Side-chain requirements of a nanobody directed at an Archease domain-containing protein

A surface that mixes greasy side chains with carboxylates poses a particular problem, since a binder must cover the former without stripping the latter of water and leaving them unpaired. The site examined here, on an Archease domain-containing protein, was of this kind, with a helical face bordered by strands and loops. All structures and binding effects described below were computed, and would have to be confirmed by experiment.

The target sequence was: MRKNFEHTADIGIEIESPTLSEAFQEVSLSFSEIITGGSLPEVLTSKEVFLESDNLDSLLVDFLSYLIVLFDTDDFIAGSAKLEISKKNSFQIAGKLVGETYNQDKHGYGVEIKAISYHQLLVQEGPPAHLRVILDL

The starting nanobody (VHH) sequence was: EVQLVESGGGVVQPGGSLRLSCAASGFTLSDYPMYWYRQAAGIERELIATILLFGSRIYVDSVKGRFTISRDNSENTMYLQMNSLRAEDTGLYYCARPVGFGSGLEYWGQGTLVTVSS

Residues were numbered sequentially along each chain, not by an antibody convention. In the starting model, the binder's CDR2 loop lay around target Asp62 and Tyr66, CDR1 rested on Val69 and Thr73, and CDR3 reached Ile68, Asp72 and the strand from Ile113 to Ala115. Each mutant was made from, and compared with, the best design so far, termed the incumbent.

The substitution p.Phe101Leu replaced a CDR3 ring that lay against target Ile68, Ile113, Lys114 and Ala115, in a residue that shared a main-chain hydrogen bond with Ile113. The mutant's predicted grip was tighter than before, and it became the incumbent. Leucine retained only Ile68 and Ala115, while binder Leu53 gained target Ser65. The reduced contacts at position 101 did not explain the gain, although leucine may have fitted more easily.

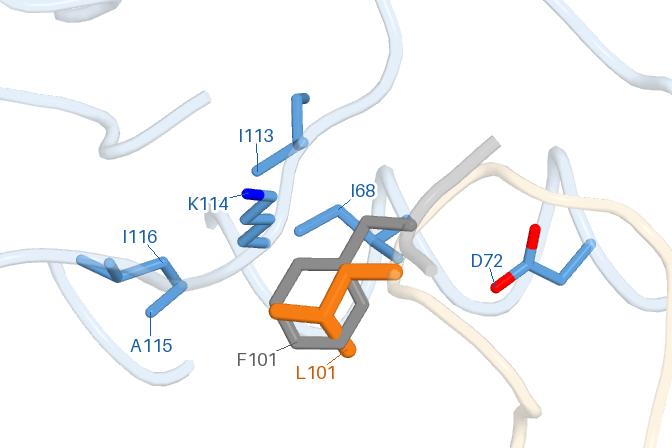
The p.Phe101Leu site, with the old side chain gray, the new one orange, and target residues including Ile68, Ile113 and Ala115 blue. Dashes in these pictures mark polar contacts in a single prediction; the text counts only contacts that most of the models share.

In CDR2, p.Leu52Gly removed a side chain seated among target Leu51, Asp62, Ser65 and Tyr66. The prediction marked this mutant as probably a far worse binder. No reliable bound arrangement emerged. Loss of nonpolar bulk, together with the flexibility of glycine, plausibly unseated the loop.

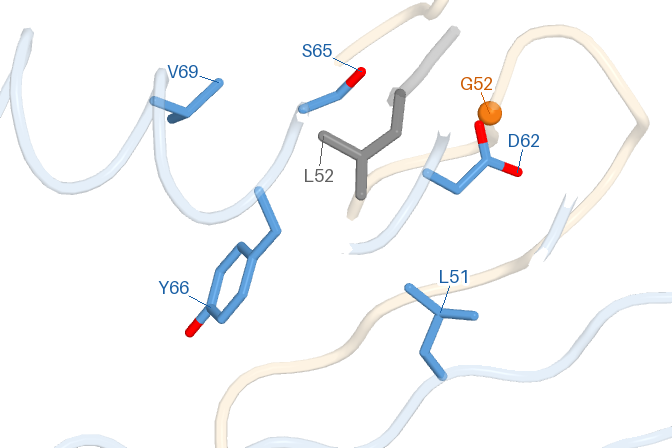
The p.Leu52Gly site with target Leu51, Asp62, Ser65 and Tyr66.

The substitution p.Glu106Ala shortened a CDR3 residue that only grazed target Thr73. Afterwards, the binder was expected to hold about as tightly as the incumbent, which was retained. Alanine made no persistent contact, suggesting that the glutamate had contributed little on balance.

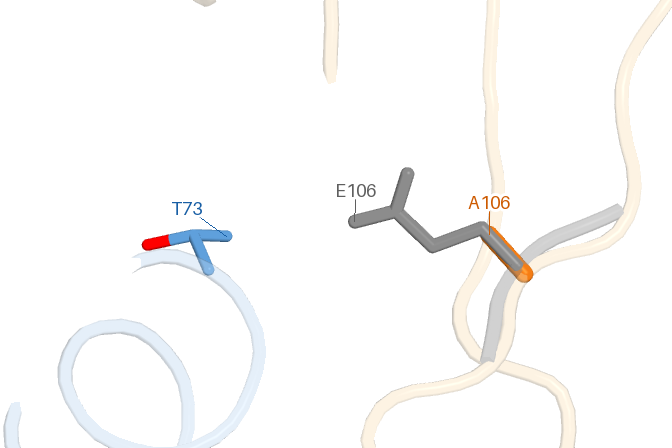
The p.Glu106Ala site beside target Thr73.

With p.Ser103His, an imidazole was placed on a CDR3 residue whose backbone hydrogen-bonded to target Asp72. The modelled grip was looser than before. Histidine lay against target Glu112, and the backbone bonds from binder positions 102 and 103 to Asp72 disappeared. A new bond from binder Tyr35 to that carboxylate apparently did not compensate.

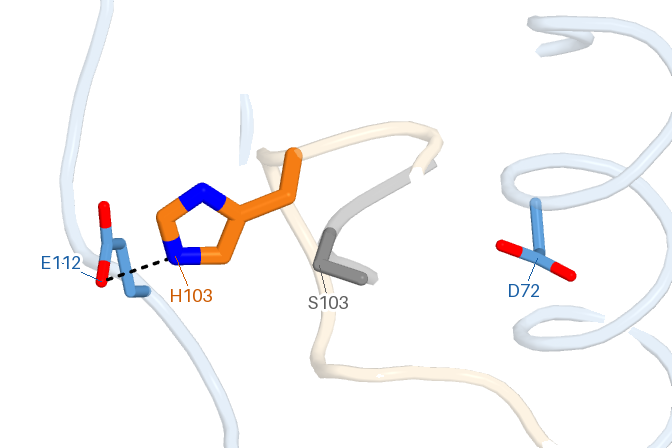
The p.Ser103His site with target Asp72 and Glu112.

The substitution p.Leu101Pro altered the CDR3 leucine that touched target Ile68 and Ala115. This mutant was computed to be a much poorer binder. Proline met Ile68, Ile113 and Lys114 but not Ala115. Because it restricts the backbone and lacks an amide hydrogen, it may have suited this stretch beside the target strand poorly.

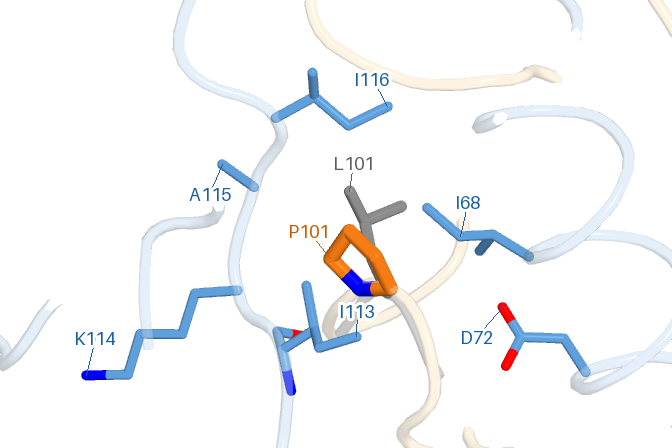
The p.Leu101Pro site with target Ile68, Ile113, Lys114 and Ala115.

In CDR1, p.Pro33Tyr enlarged a residue that rested on target Val69. The binder was then predicted to hold far more loosely than the incumbent. Tyrosine touched target Ser65, Ile68 and Val69 and hydrogen-bonded to Asp72, but binder Ser103 and Gly104 lost their backbone bonds to that aspartate. The phenol seemed to compete with CDR3 for the same partner.

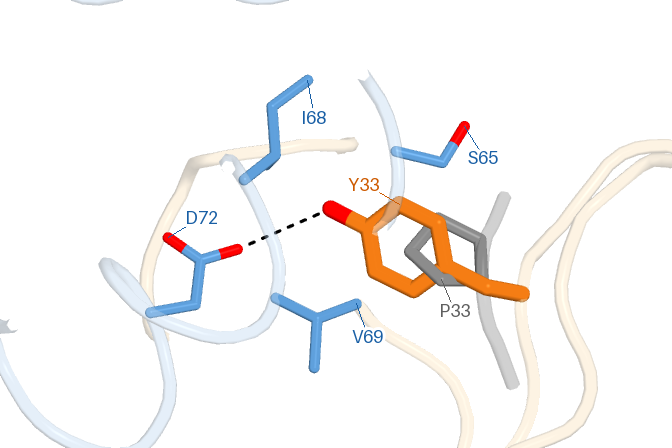
The p.Pro33Tyr site with target Ser65, Ile68, Val69 and Asp72.

The substitution p.Leu101Ile exchanged the leucine on target Ile68 and Ala115 for its isomer. The computed grip slackened. Isoleucine kept Ile68 but lost Ala115, suggesting that branching next to the backbone placed the same volume less usefully.

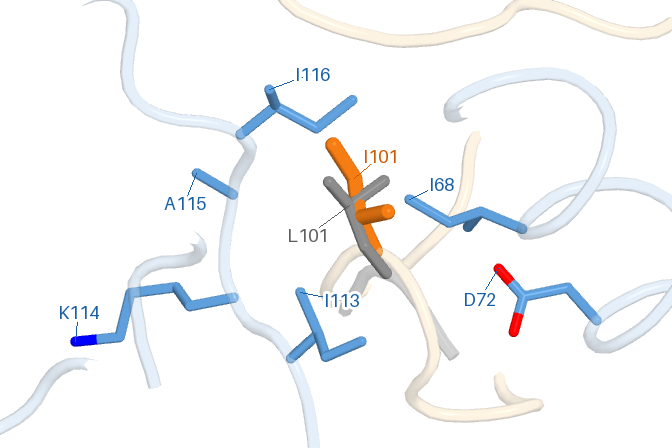
The p.Leu101Ile site with target Ile68, Ile113 and Ala115.

At the same position, p.Leu101Tyr put a ring in place of the leucine contacting target Ile68 and Ala115. The prediction indicated a probably weaker binder. Tyrosine recovered the contacts of the original phenylalanine, including the main-chain bond to Ile113, while binder Leu53 lost target Ser65. Both aromatic residues thus touched more than leucine yet fared worse, perhaps because a ring shifted the seating of CDR2.

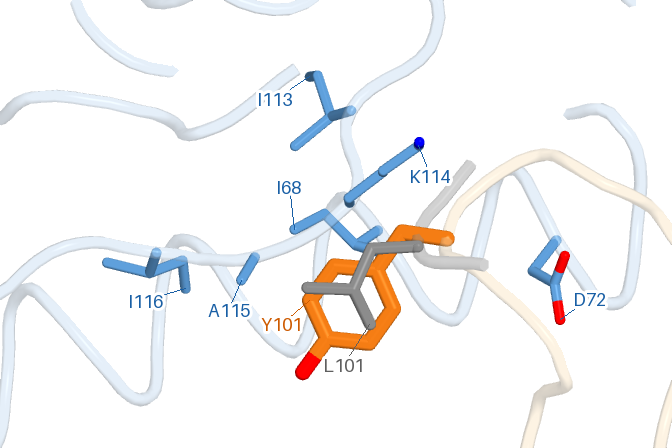
The p.Leu101Tyr site with target Ile68, Ile113, Lys114 and Ala115.

The substitution p.Leu53Pro changed a CDR2 residue that touched target Val61 and Ser65 and bonded through its backbone to Asp62. The resulting binder was expected to hold less tightly than the incumbent. Proline kept only Ser65, and binder Ser56, Ile58 and Ser103 also lost interactions. Its inability to donate a backbone hydrogen bond to the carboxylate was a likely cause.

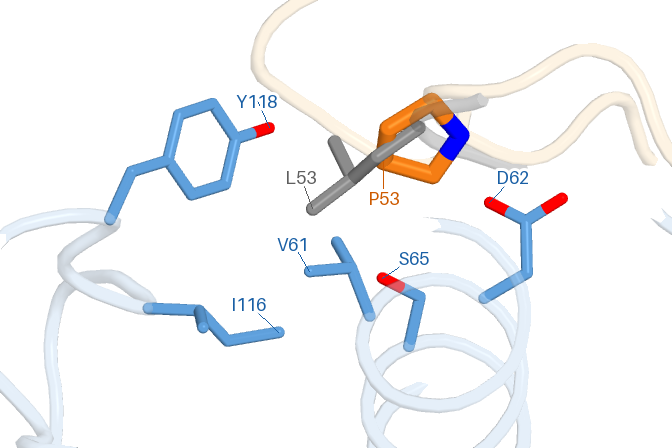
The p.Leu53Pro site with target Val61, Asp62 and Ser65.

With p.Tyr35Ser, CDR1 gave up the ring covering target Val69 and Thr73. The predicted grip was much looser than before. Serine found no lasting partner, and CDR3 rearranged its contacts, gaining a backbone bond to target Asp75 while binder Leu101 left target Ile68. The ring may therefore have both covered the helix and positioned the neighbouring loop.

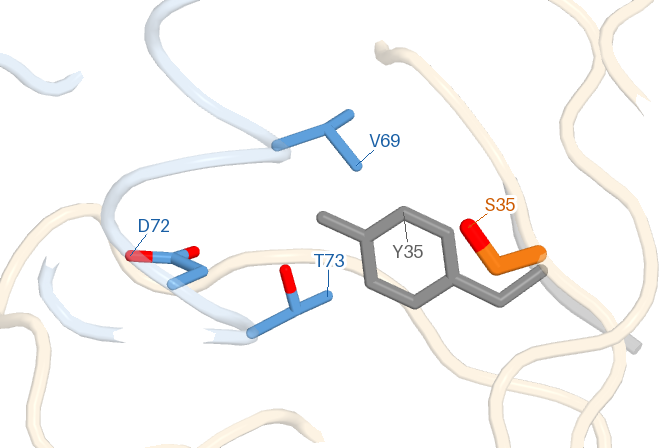
The p.Tyr35Ser site with target Val69, Asp72 and Thr73.

The substitution p.Phe54Met replaced a CDR2 residue that lay against target Ser58, Val61 and Tyr118, its backbone bonded to Asp62. Modelling marked this mutant as probably a better binder, and it became the incumbent. Methionine preserved those interactions and also leaned on Asp62. Binder Leu53 gained contact with target Ile116 and a backbone bond to Ser65, although binder Ser56 left target Leu51. A flexible thioether plausibly let the loop settle closer than a rigid ring had.

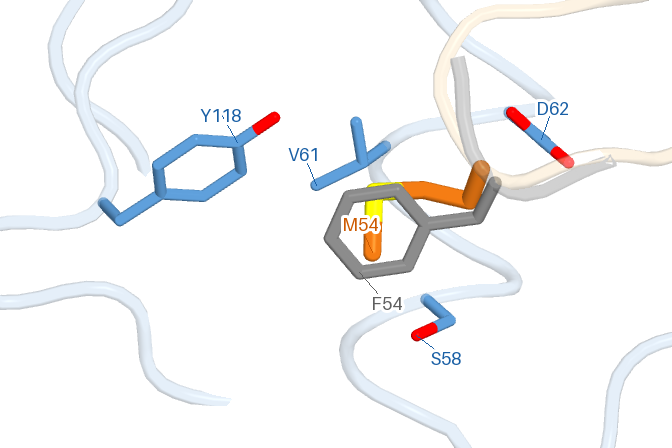
The p.Phe54Met site with target Ser58, Val61, Asp62 and Tyr118.

In CDR3, p.Gly102Leu added a side chain where only the backbone had engaged target Asp72. The binder was then computed to hold more loosely than the incumbent. Leucine kept that bond and reached target Phe31, Ile35, Ile68, Phe71 and Ile113. These added contacts did not account for the decline, which might have reflected crowding or a turn better suited to glycine.

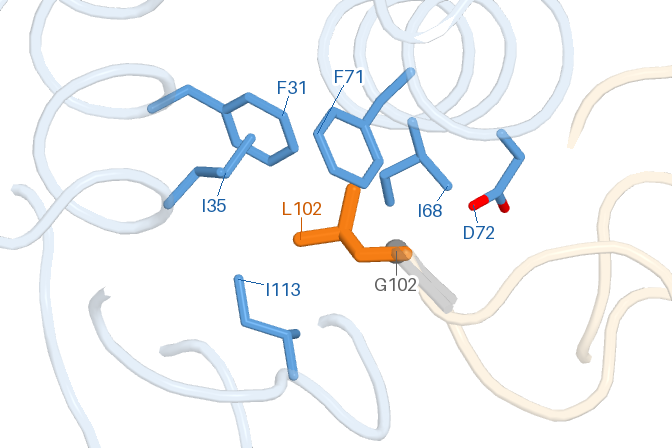
The p.Gly102Leu site with target Phe31, Ile35, Ile68, Phe71, Asp72 and Ile113.

The substitution p.Glu106Phe replaced the CDR3 glutamate at the fringe of target Thr73. The modelled grip tightened, and this mutant became the incumbent. Phenylalanine lay against both Asp72 and Thr73. Since removing the charge with alanine had made little difference in an earlier incumbent, the benefit probably came from the added packing.

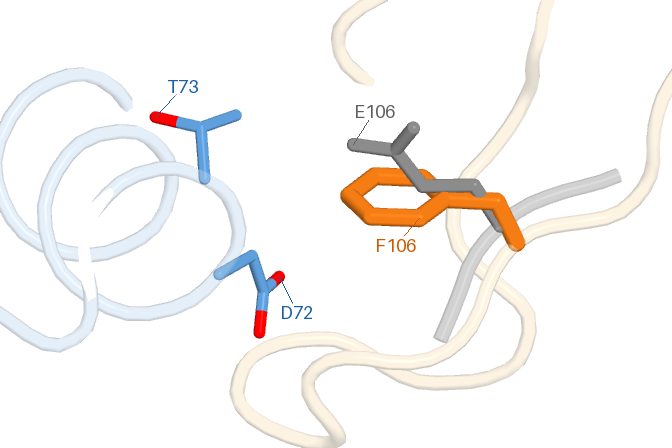
The p.Glu106Phe site with target Asp72 and Thr73.

In this background, p.Leu101Ile was tested again, the leucine now touching target Ile68, Ile113 and Ala115 and sharing a main-chain bond with Ile113. The prediction classed it as probably a worse binder. Isoleucine retained only Ile68, which reinforced the inference that the position of the branch mattered.

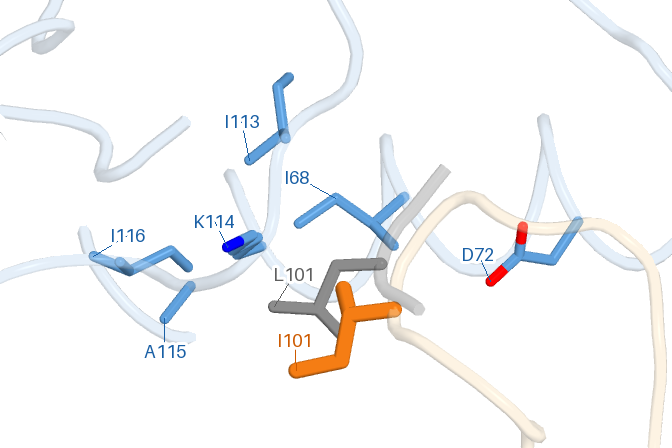
The p.Leu101Ile site with target Ile68, Ile113, Lys114 and Ala115.

The substitution p.Ile58Tyr enlarged a CDR2 residue lying on target Leu51 and Tyr66. Afterwards, the binder was predicted to hold less firmly than the incumbent. Tyrosine kept both partners and hydrogen-bonded to the backbone of target Phe50, but binder Leu52 lost target Leu51, and binder Gly55 lost its backbone bond to Asp62. The new bond apparently came at the expense of the loop's fit.

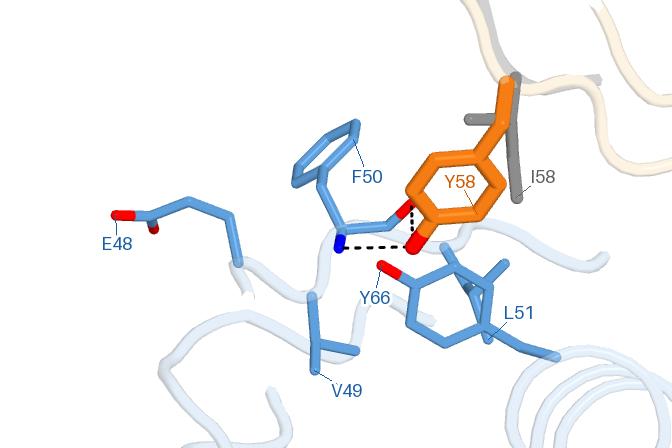
The p.Ile58Tyr site with target Phe50, Leu51 and Tyr66.

With p.Ile58Val, the same residue on target Leu51 and Tyr66 was shortened by one carbon. The expected grip was neither appreciably tighter nor looser, and the incumbent stood. Valine touched only Tyr66, so contact with Leu51 from this position appeared dispensable.

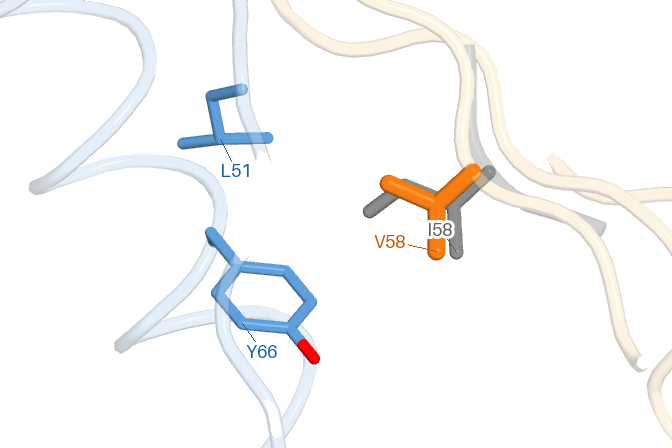
The p.Ile58Val site with target Leu51 and Tyr66.

The substitution p.Leu52His introduced a polar ring where leucine met target Leu51, Asp62, Ser65 and Tyr66. Computation pointed to a far weaker binder. Histidine hydrogen-bonded to Ser65 and reached Val69 but left Leu51, while binder Leu53 lost its packing against target Ser65 and Ile116. Together with the glycine mutant, this suggested a need for nonpolar bulk of suitable shape.

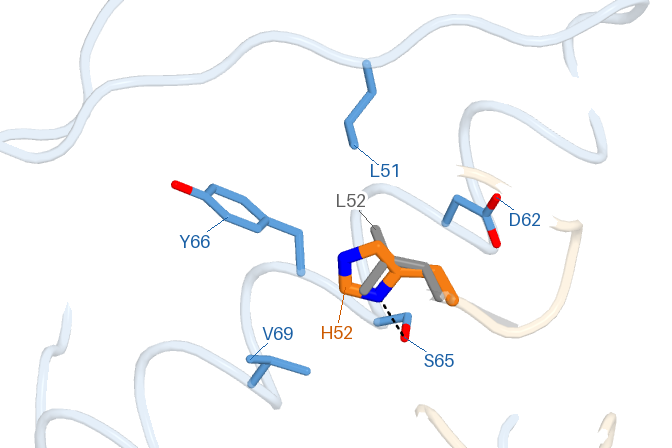
The p.Leu52His site with target Leu51, Asp62, Ser65, Tyr66 and Val69.

In CDR1, p.Tyr35Trp widened the ring over target Val69 and Thr73. The binder was then expected to hold more loosely than the incumbent. Tryptophan kept both contacts and added Asp72, but binder Leu101 lost its main-chain bond to target Ile113. Like serine, though at a smaller cost, it seemed to disturb CDR3.

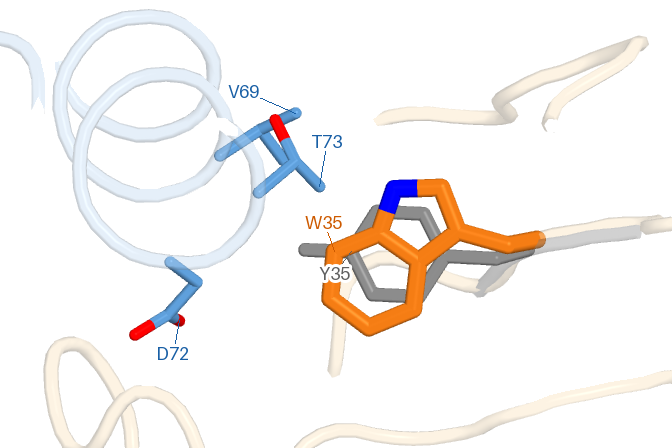
The p.Tyr35Trp site with target Val69, Asp72 and Thr73.

The best design overall combined p.Phe54Met, p.Phe101Leu and p.Glu106Phe. It was predicted to bind far better than the starting nanobody, and its interface was modelled with confidence.

Its sequence was: EVQLVESGGGVVQPGGSLRLSCAASGFTLSDYPMYWYRQAAGIERELIATILLMGSRIYVDSVKGRFTISRDNSENTMYLQMNSLRAEDTGLYYCARPVGLGSGLFYWGQGTLVTVSS

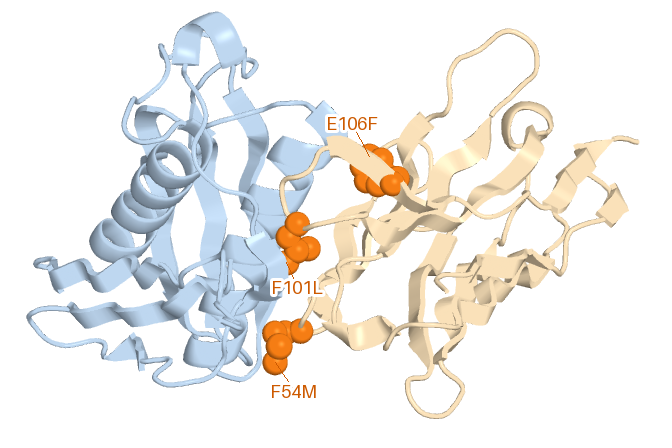
The whole final complex, with the target pale blue, the binder pale orange, and side chains that differ from the start as orange spheres.

Taken together, the predictions favored a binder that met the target's carboxylates largely with backbone hydrogen bonds, from binder positions 53 to 56 for Asp62 and 102 to 104 for Asp72, and surrounded them with well-fitted nonpolar side chains. In CDR2, they favored leucine at 52 and 53, flexible methionine at 54, and a compact aliphatic residue, isoleucine or valine, at 58. In CDR1, they favored the small Pro33 on target Val69 and a tyrosine-sized ring at 35 over Val69 and Thr73. In CDR3, they favored leucine at 101 against target Ile68 and Ala115, glycine at 102, serine at 103, and phenylalanine at 106 against Asp72 and Thr73.

The predictions disfavored proline at binder positions 53 and 101, a ring or an early branch at 101, loss of bulk at 35 or 52, and a polar ring at 52. They also disfavored the larger residues tried at 33, 35, 58, 102 and 103. Each of these made new contacts, but at all except 102 an existing backbone hydrogen bond to the target was lost, an exchange that this site appeared not to reward.